# Reshaping a minibinder for a pRiA4b Orf3-like protein

The target, the plasmid pRiA4b Orf3-like domain-containing protein of Acidobacteria bacterium RBG_16_64_8: MMSLYELRVRVKDIEPPVWRELRLRGDTTLDKLHEVMQVAMGWTDSHLYLFHAGGEKYGEPDPEWEKVRDSARTTLEDIVRETGRSFVYEYDLGDSWMHEVTVSGPVEAAGRREAAGDERPRCTGGARACPPEDCGGPYRYQVLLKAISDSRHEEHDELLAWIGDDFDPEAFDARSVDAALEQMR

The starting binder, 70 residues in three helices: MKREKLSKKSLKRFNKIEEFMQRVIETGDLEKMELFIEYMKQVIRNVFNPDFKEMLKELLEELEEVYKEQ

Modelled complex:
């Protein structure tokens, strides 16, 4: 039996909100959910991650971290059943990009049983580019946004050169993210 | 070449993006190519590491050339 869930993912502590809406199978393991999050945000999976749910931490096994449960052995449905419909995804333990994740569903499976059994991860909505990797965390990102948006800011030229003049904080295209998710198989 | 300058995790991600691109090319579907071009542009805009960014730009140029030949 396969159930589909909807996730609303919001990057904490930045305004205006950076968010995604995803649809996933309930039997998706948390290590796979991490991969989906990376594609959905357009990040490079260059840092460690954790899920925080019900007072527990889930991530890649580490012999020195006995309190971290194996993300590959826990599913989305396990979290929903055992801890609730709200949890946190943390990417980059240094910059601490925290994401509030809210789970809805299960939702009606798309199409017939065979189509539902083959249902891939989907991106169904979102807004704004996620912050560039290694920009220094949410507070630094807010400073960066103010500086690059005001050509009279004293650090405007320096910070724009640093982040790249092709960075667009409003850029997001759910269809392009969804097409990338389709290739994960 | 420049792959030697990336961390193991970054190189793994780059190889996945390259794999995704090849799958899109194999479809022959121009709309899927257009969507993946836009996705790669999004990823490139978010990358701070200059070596990784340059590698991704070269990959995007390859996809854009295939797209133009259609």
């Amino acid at each position: 039996m396969m159930s589909l869930y909807e996730l609303r993912v919001r990057v904490k502590d930045i305004e205006p909100p950076v968010w995604r809406e995803l649809r996933l199978r309930g039997d998706t393991t948390l290590d796979k959910l991490h991969e989906v999050m990376q594609v959905a945000m357009g990040w490079t999976d260059s840092h460690l991650y954790l899920f925080h749910a019900g007072g527990e931490k889930y991530g890649e096994p580490d012999p020195e971290w006995e309190k971290v449960r194996d993300s590959a052995r826990t599913t989305l449905e396990d979290i929903v059943r055992e801890t609730g419909r709200s949890f946190v995804y943390e990417y980059d333990l240094g910059d601490s990009w925290m994401h509030e994740v809210t789970v809805s569903g299960p939702v009606e499976a798309a199409g017939r049983r065979e189509a539902a059994g083959d249902e891939r991860p989907r991106c169904t909505g979102g807004a704004r580019a996620c912050p560039p990797e290694d920009c220094g965390g949410p507070y630094r990102y807010q400073v960066l946004l103010k500086a690059i948006s005001d050509s009279r800011h004293e650090e405007h030229d320096e910070l724009l050169a640093w982040i790249g003049d092709d960075f667009d904080p409003e850029a997001f295209d759910a269809r392009s993210v969804d097409a990338a998710l389709e290739q994960m198989r | 070449m420049k792959r030697e300058k990336l961390s193991k995790k970054s190189l793994k991600r780059f190889n996945k993006i390259e794999e995704f691109m090849q799958r899109v090319i194999e479809t022959g579907d121009l709309e899927k190519m257009e969507l993946f071009i836009e996705y790669m542009k999004q990823v490139i805009r978010n990358v701070f590491n200059p070596d990784f960014k340059e590698m991704l730009k070269e990959l995007l140029e390859e996809l854009e050339e295939v797209y133009k030949e259609q």

One side of the site is a target helix carrying R175, S176, A179, A180, E182 and Q183, with V39 and M184 nearby. The rest is mostly loops: the stretch from G42 to H47 with E60 beside it, and a patch around C130, E133, W162 and D166. The binder's first two helices make most of the contacts.

Every structure and binding effect described here is a computed prediction rather than a measurement. Each variant is built on and compared with the working design, meaning the best so far.

Variant 1. Swapping L to F at position 35 and F to Y at position 48 is predicted to diminish binding. The binder's L35, on helix 2, lies against target R175, S176 and A179, and its loop residue F48 rests on target W162. Both replacements are larger, but the variant cannot be placed reliably, so the cause stays open.

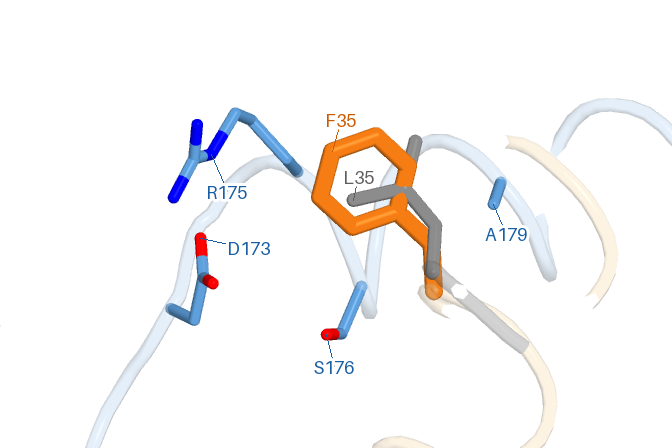
L to F at position 35 near target R175, S176 and A179, with the old side chain gray, the new one orange and target residues blue. Dashes in these pictures mark polar contacts in a single prediction; the discussion ignores those that don't recur across predictions.

Variant 2. With K to L at position 9, F to I at position 20 and R to H at position 23, all on helix 1, predicted affinity falls. Binder K9 forms salt bridges with target D45 and E60, which leucine cannot do. Binder F20 covers target Q183 and M184, and binder R23 hydrogen-bonds to the nearby target backbone. No dependable complex emerges to show which loss matters.

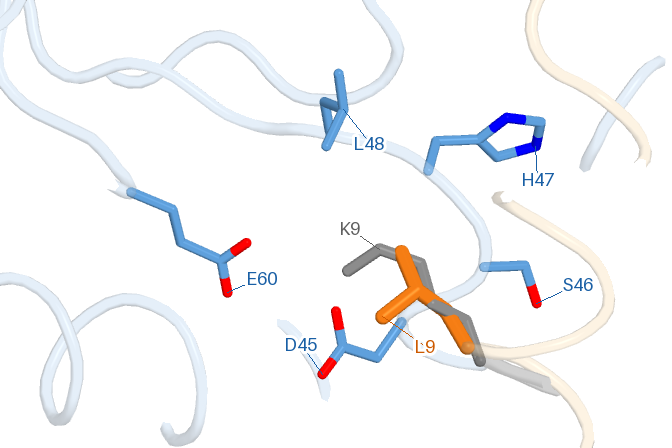
K to L at position 9, with target D45, S46, H47 and E60.

Variant 3. F to I at position 20, alone, is expected to hurt. Again the binding geometry is uncertain. Isoleucine, branched close to its backbone, may be a poor substitute for the ring against target Q183 and M184.

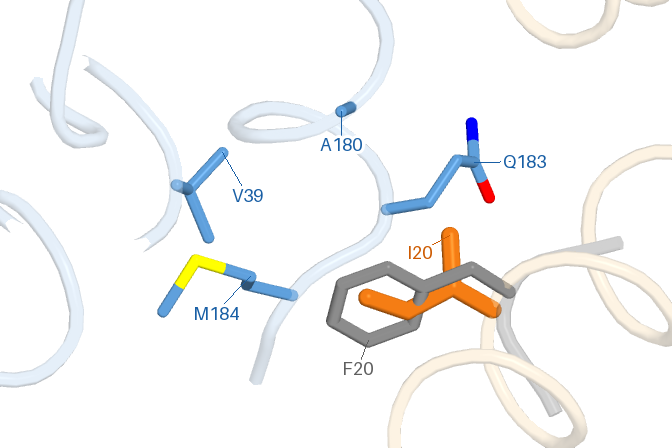
F to I at position 20, with target Q183 and M184.

Variant 4. F to E at position 20 with R to P at position 45 leaves predicted affinity about level. Binder E20 keeps target Q183 but loses M184, while binder P45, late in helix 2, touches target F167 as well as D166. Binder Q42 gains contacts as R13, F36 and Y39 lose some. These shifts may cancel, and the starting sequence remains the working design.

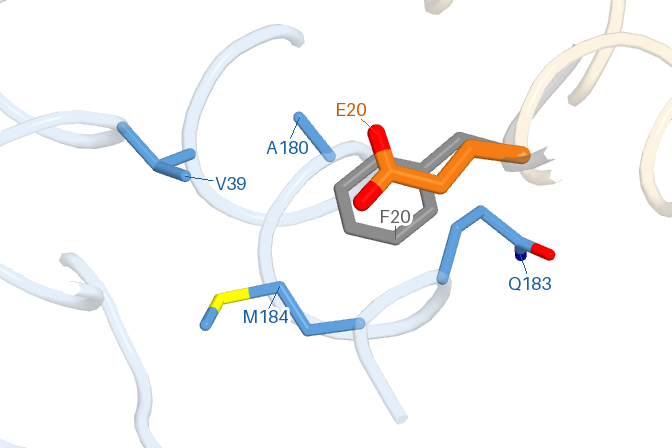
F to E at position 20, with target Q183 and M184.

Variant 5. E to L at position 31 with E to P at position 38 is disfavored by the calculation. Binder E31 pairs with target R175, whereas leucine finds no lasting partner. Position 38 only grazes the target either way, but proline in the middle of helix 2 could distort it. Consistent with that, binder L35 and Y39 stop packing against target S176.

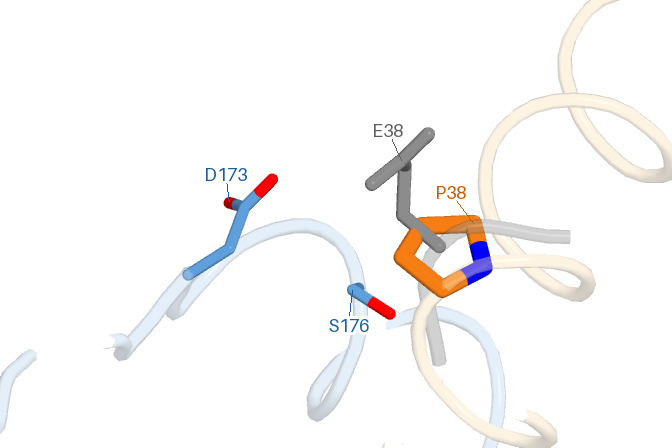
E to P at position 38, with target D173 and S176.

Variant 6. K to R at position 9 with F to M at position 52 is predicted to boost binding, and both swaps enter the working design. Arginine retains the salt bridges to target D45 and E60, and methionine, on helix 3, retains the contact with target T44. Arginine's broader charged group may span the acids better, though the contacts offer no clear explanation.

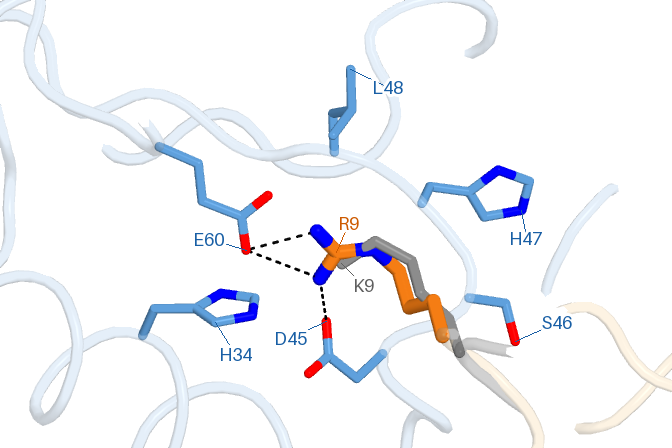
K to R at position 9, with target D45, S46 and E60.

Variant 7. With R to G at position 45 and N to T at position 46, predicted affinity rises, and both are kept. Threonine preserves the backbone hydrogen bond to target E133, adds a bond to the backbone of target G42 and sits against target C130. Glycine largely gives up arginine's contact with target D166, which now meets binder I44 and forms salt bridges with binder K53 and K57. Removing the side chain plausibly lets helix 3 approach, although the two swaps' contributions cannot be separated.

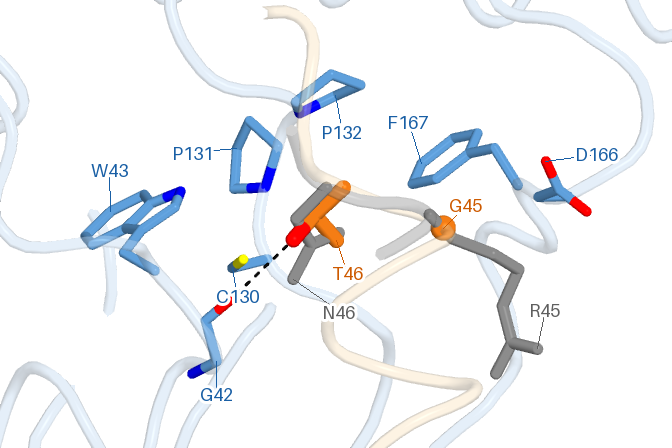
R to G at position 45 and N to T at position 46, with target G42, C130 and D166.

Variant 8. A design with V to N at position 24 and K to R at position 32 is expected to be a much weaker binder. Valine's packing against target Q183 and lysine's salt bridge to target E182 both disappear, and the replacements merely brush Q183. Binder F36 also leaves target A180. Conserving a charge does not guarantee conserving its salt bridge.

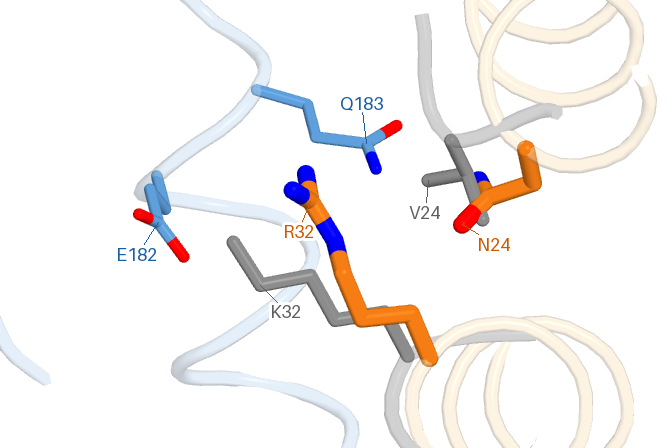
V to N at position 24 and K to R at position 32, with target E182 and Q183.

Variant 9. F to L at position 20 is predicted to diminish binding. Leucine still reaches target Q183 and M184, but binder Y39 loses its hydrogen bond to the backbone of target V39. Variant 4 loses that bond without a net penalty, so this is at most a partial explanation.

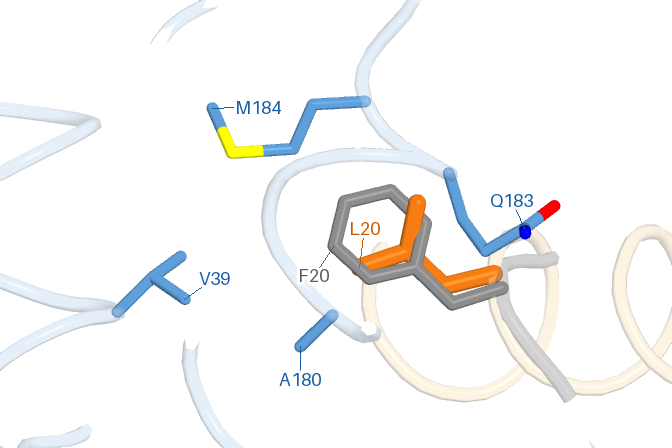
F to L at position 20, with target V39, Q183 and M184.

Variant 10. F to R at position 48 is expected to help, and it joins the working design. Arginine lies against target W162 as phenylalanine does, while binder I44 loses touch with target D166. No new contact explains the gain, but a positive group should suit both tryptophan's aromatic face and the acidic surroundings.

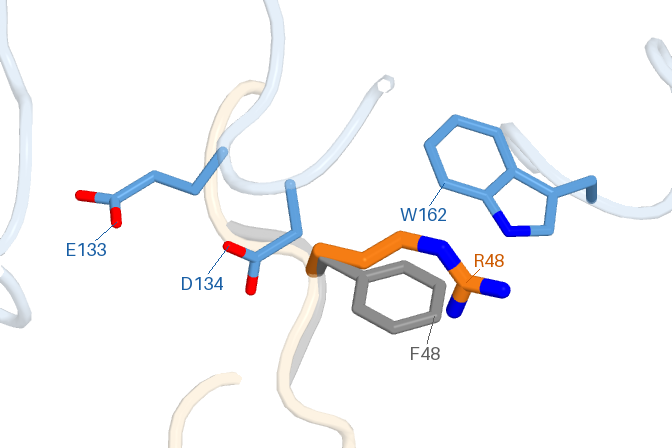
F to R at position 48, with target E133, D134 and W162.

Variant 11. F to I at position 20 with G to E at position 45 is disfavored by the calculation. Isoleucine keeps target Q183 and M184, though variant 3 already makes it suspect. Glutamate puts a negative charge against target D166, whose salt bridges to binder K53 and K57 vanish. Either swap could contribute.

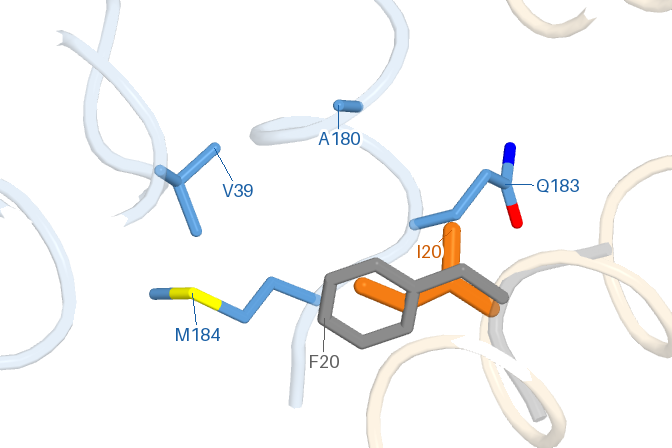
F to I at position 20, with target A180, Q183 and M184.

Variant 12. With G to Y at position 45 and R to F at position 48, predicted affinity falls sharply. Phenylalanine contacts target D134 and W162 but undoes a favored swap. Tyrosine settles against target D166, and the bridges from binder K53 and K57 again disappear. Since tyrosine is uncharged, bulk alone may be enough to displace them.

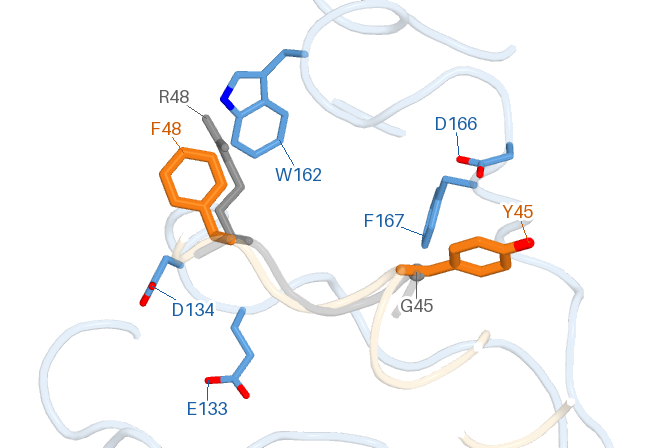
G to Y at position 45 and R to F at position 48, with target D134, W162 and D166.

Variant 13. Combining R to F at position 13, F to M at position 20 and V to L at position 43 is favored by the calculation, and all three carry forward. Binder F13 trades a hydrogen bond to the backbone of target W43 for packing against that residue. Binder M20 adds target A180 to Q183 and M184, and binder L43 extends from target G42 to W43. Target D166 gains binder R48 as a partner and loses binder K57. Broader nonpolar contact is a likely reason, but no single swap can claim it.

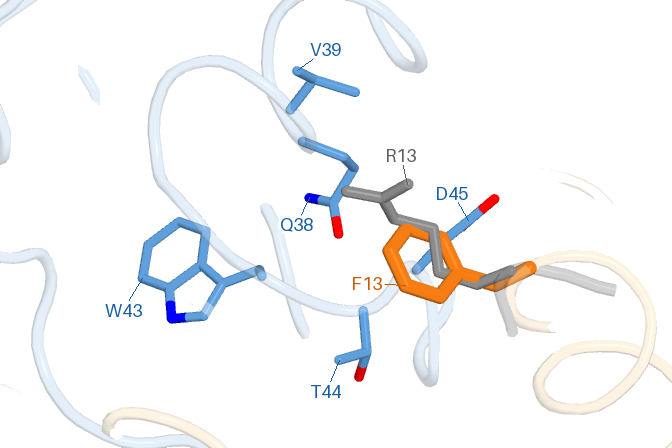
R to F at position 13, with target W43, T44 and D45.

Variant 14. Y to F at position 39 makes little difference to predicted binding and is not kept. Either ring covers target V39, S176 and A180, although binder T46 loses its backbone bond to target E133. The tyrosine's hydrogen bond is already absent from the working design, which may explain why its hydroxyl seems dispensable.

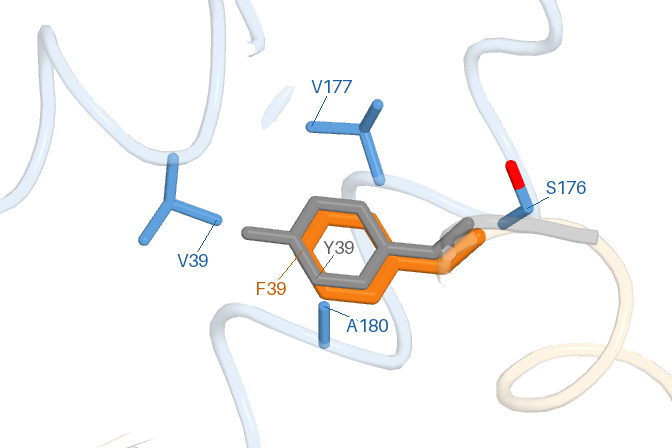
Y to F at position 39, with target V39, S176 and A180.

Variant 15. E to N at position 38 with Y to F at position 39 is neutral in the calculation, so the working design stands. Asparagine, like glutamate, only skims the target. The ring adds target V177 and the backbone of binder L35 bonds to target S176, without evident benefit.

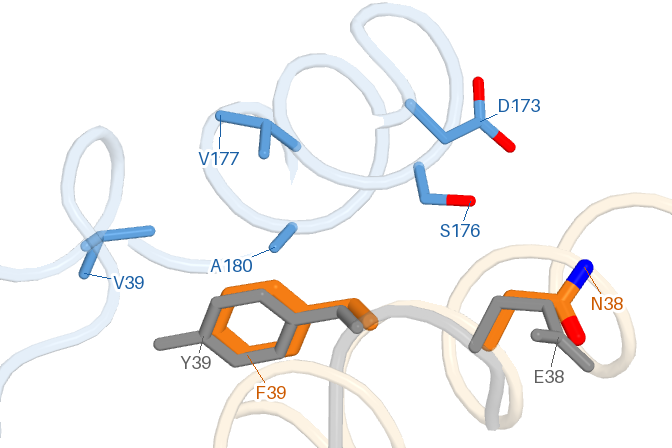
E to N at position 38 and Y to F at position 39, with target D173, S176 and V177.

The best design overall is variant 13, which includes the swaps from variants 6, 7 and 10 and is expected to be a far stronger binder than the start: MKREKLSKRSLKFFNKIEEMMQRVIETGDLEKMELFIEYMKQLIGTVRNPDMKEMLKELLEELEEVYKEQ

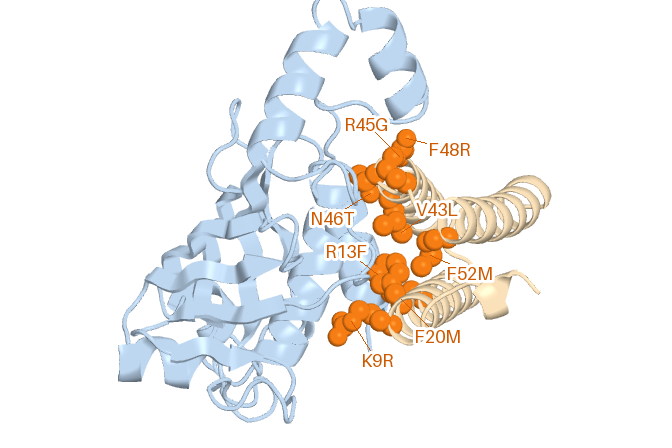
The final complex, with the target pale blue, the binder pale orange and side chains that differ from the start as orange spheres.

The predictions favor a binder with a nonpolar center and positive edges. In the center, binder F13 and L43 cover target W43, while binder M20, V24, L35, F36 and an aromatic ring at position 39 line the target helix around A180. At the edges, binder R9 pairs with target D45 and E60, K16 with target E35, K32 with target E182, and R48 and K53 with target D166. Binder R48, which also lies on target W162, is the only gain traced to a single swap. Nearby, the favored pairing is glycine at binder position 45 with a hydrogen-bonding threonine at 46.

The predictions argue against isoleucine or leucine at binder position 20. Less directly, since these swaps come in pairs, they discourage glutamate or tyrosine at 45, proline at 38, and giving up the contacts that binder V24 and K32 make with target Q183 and E182.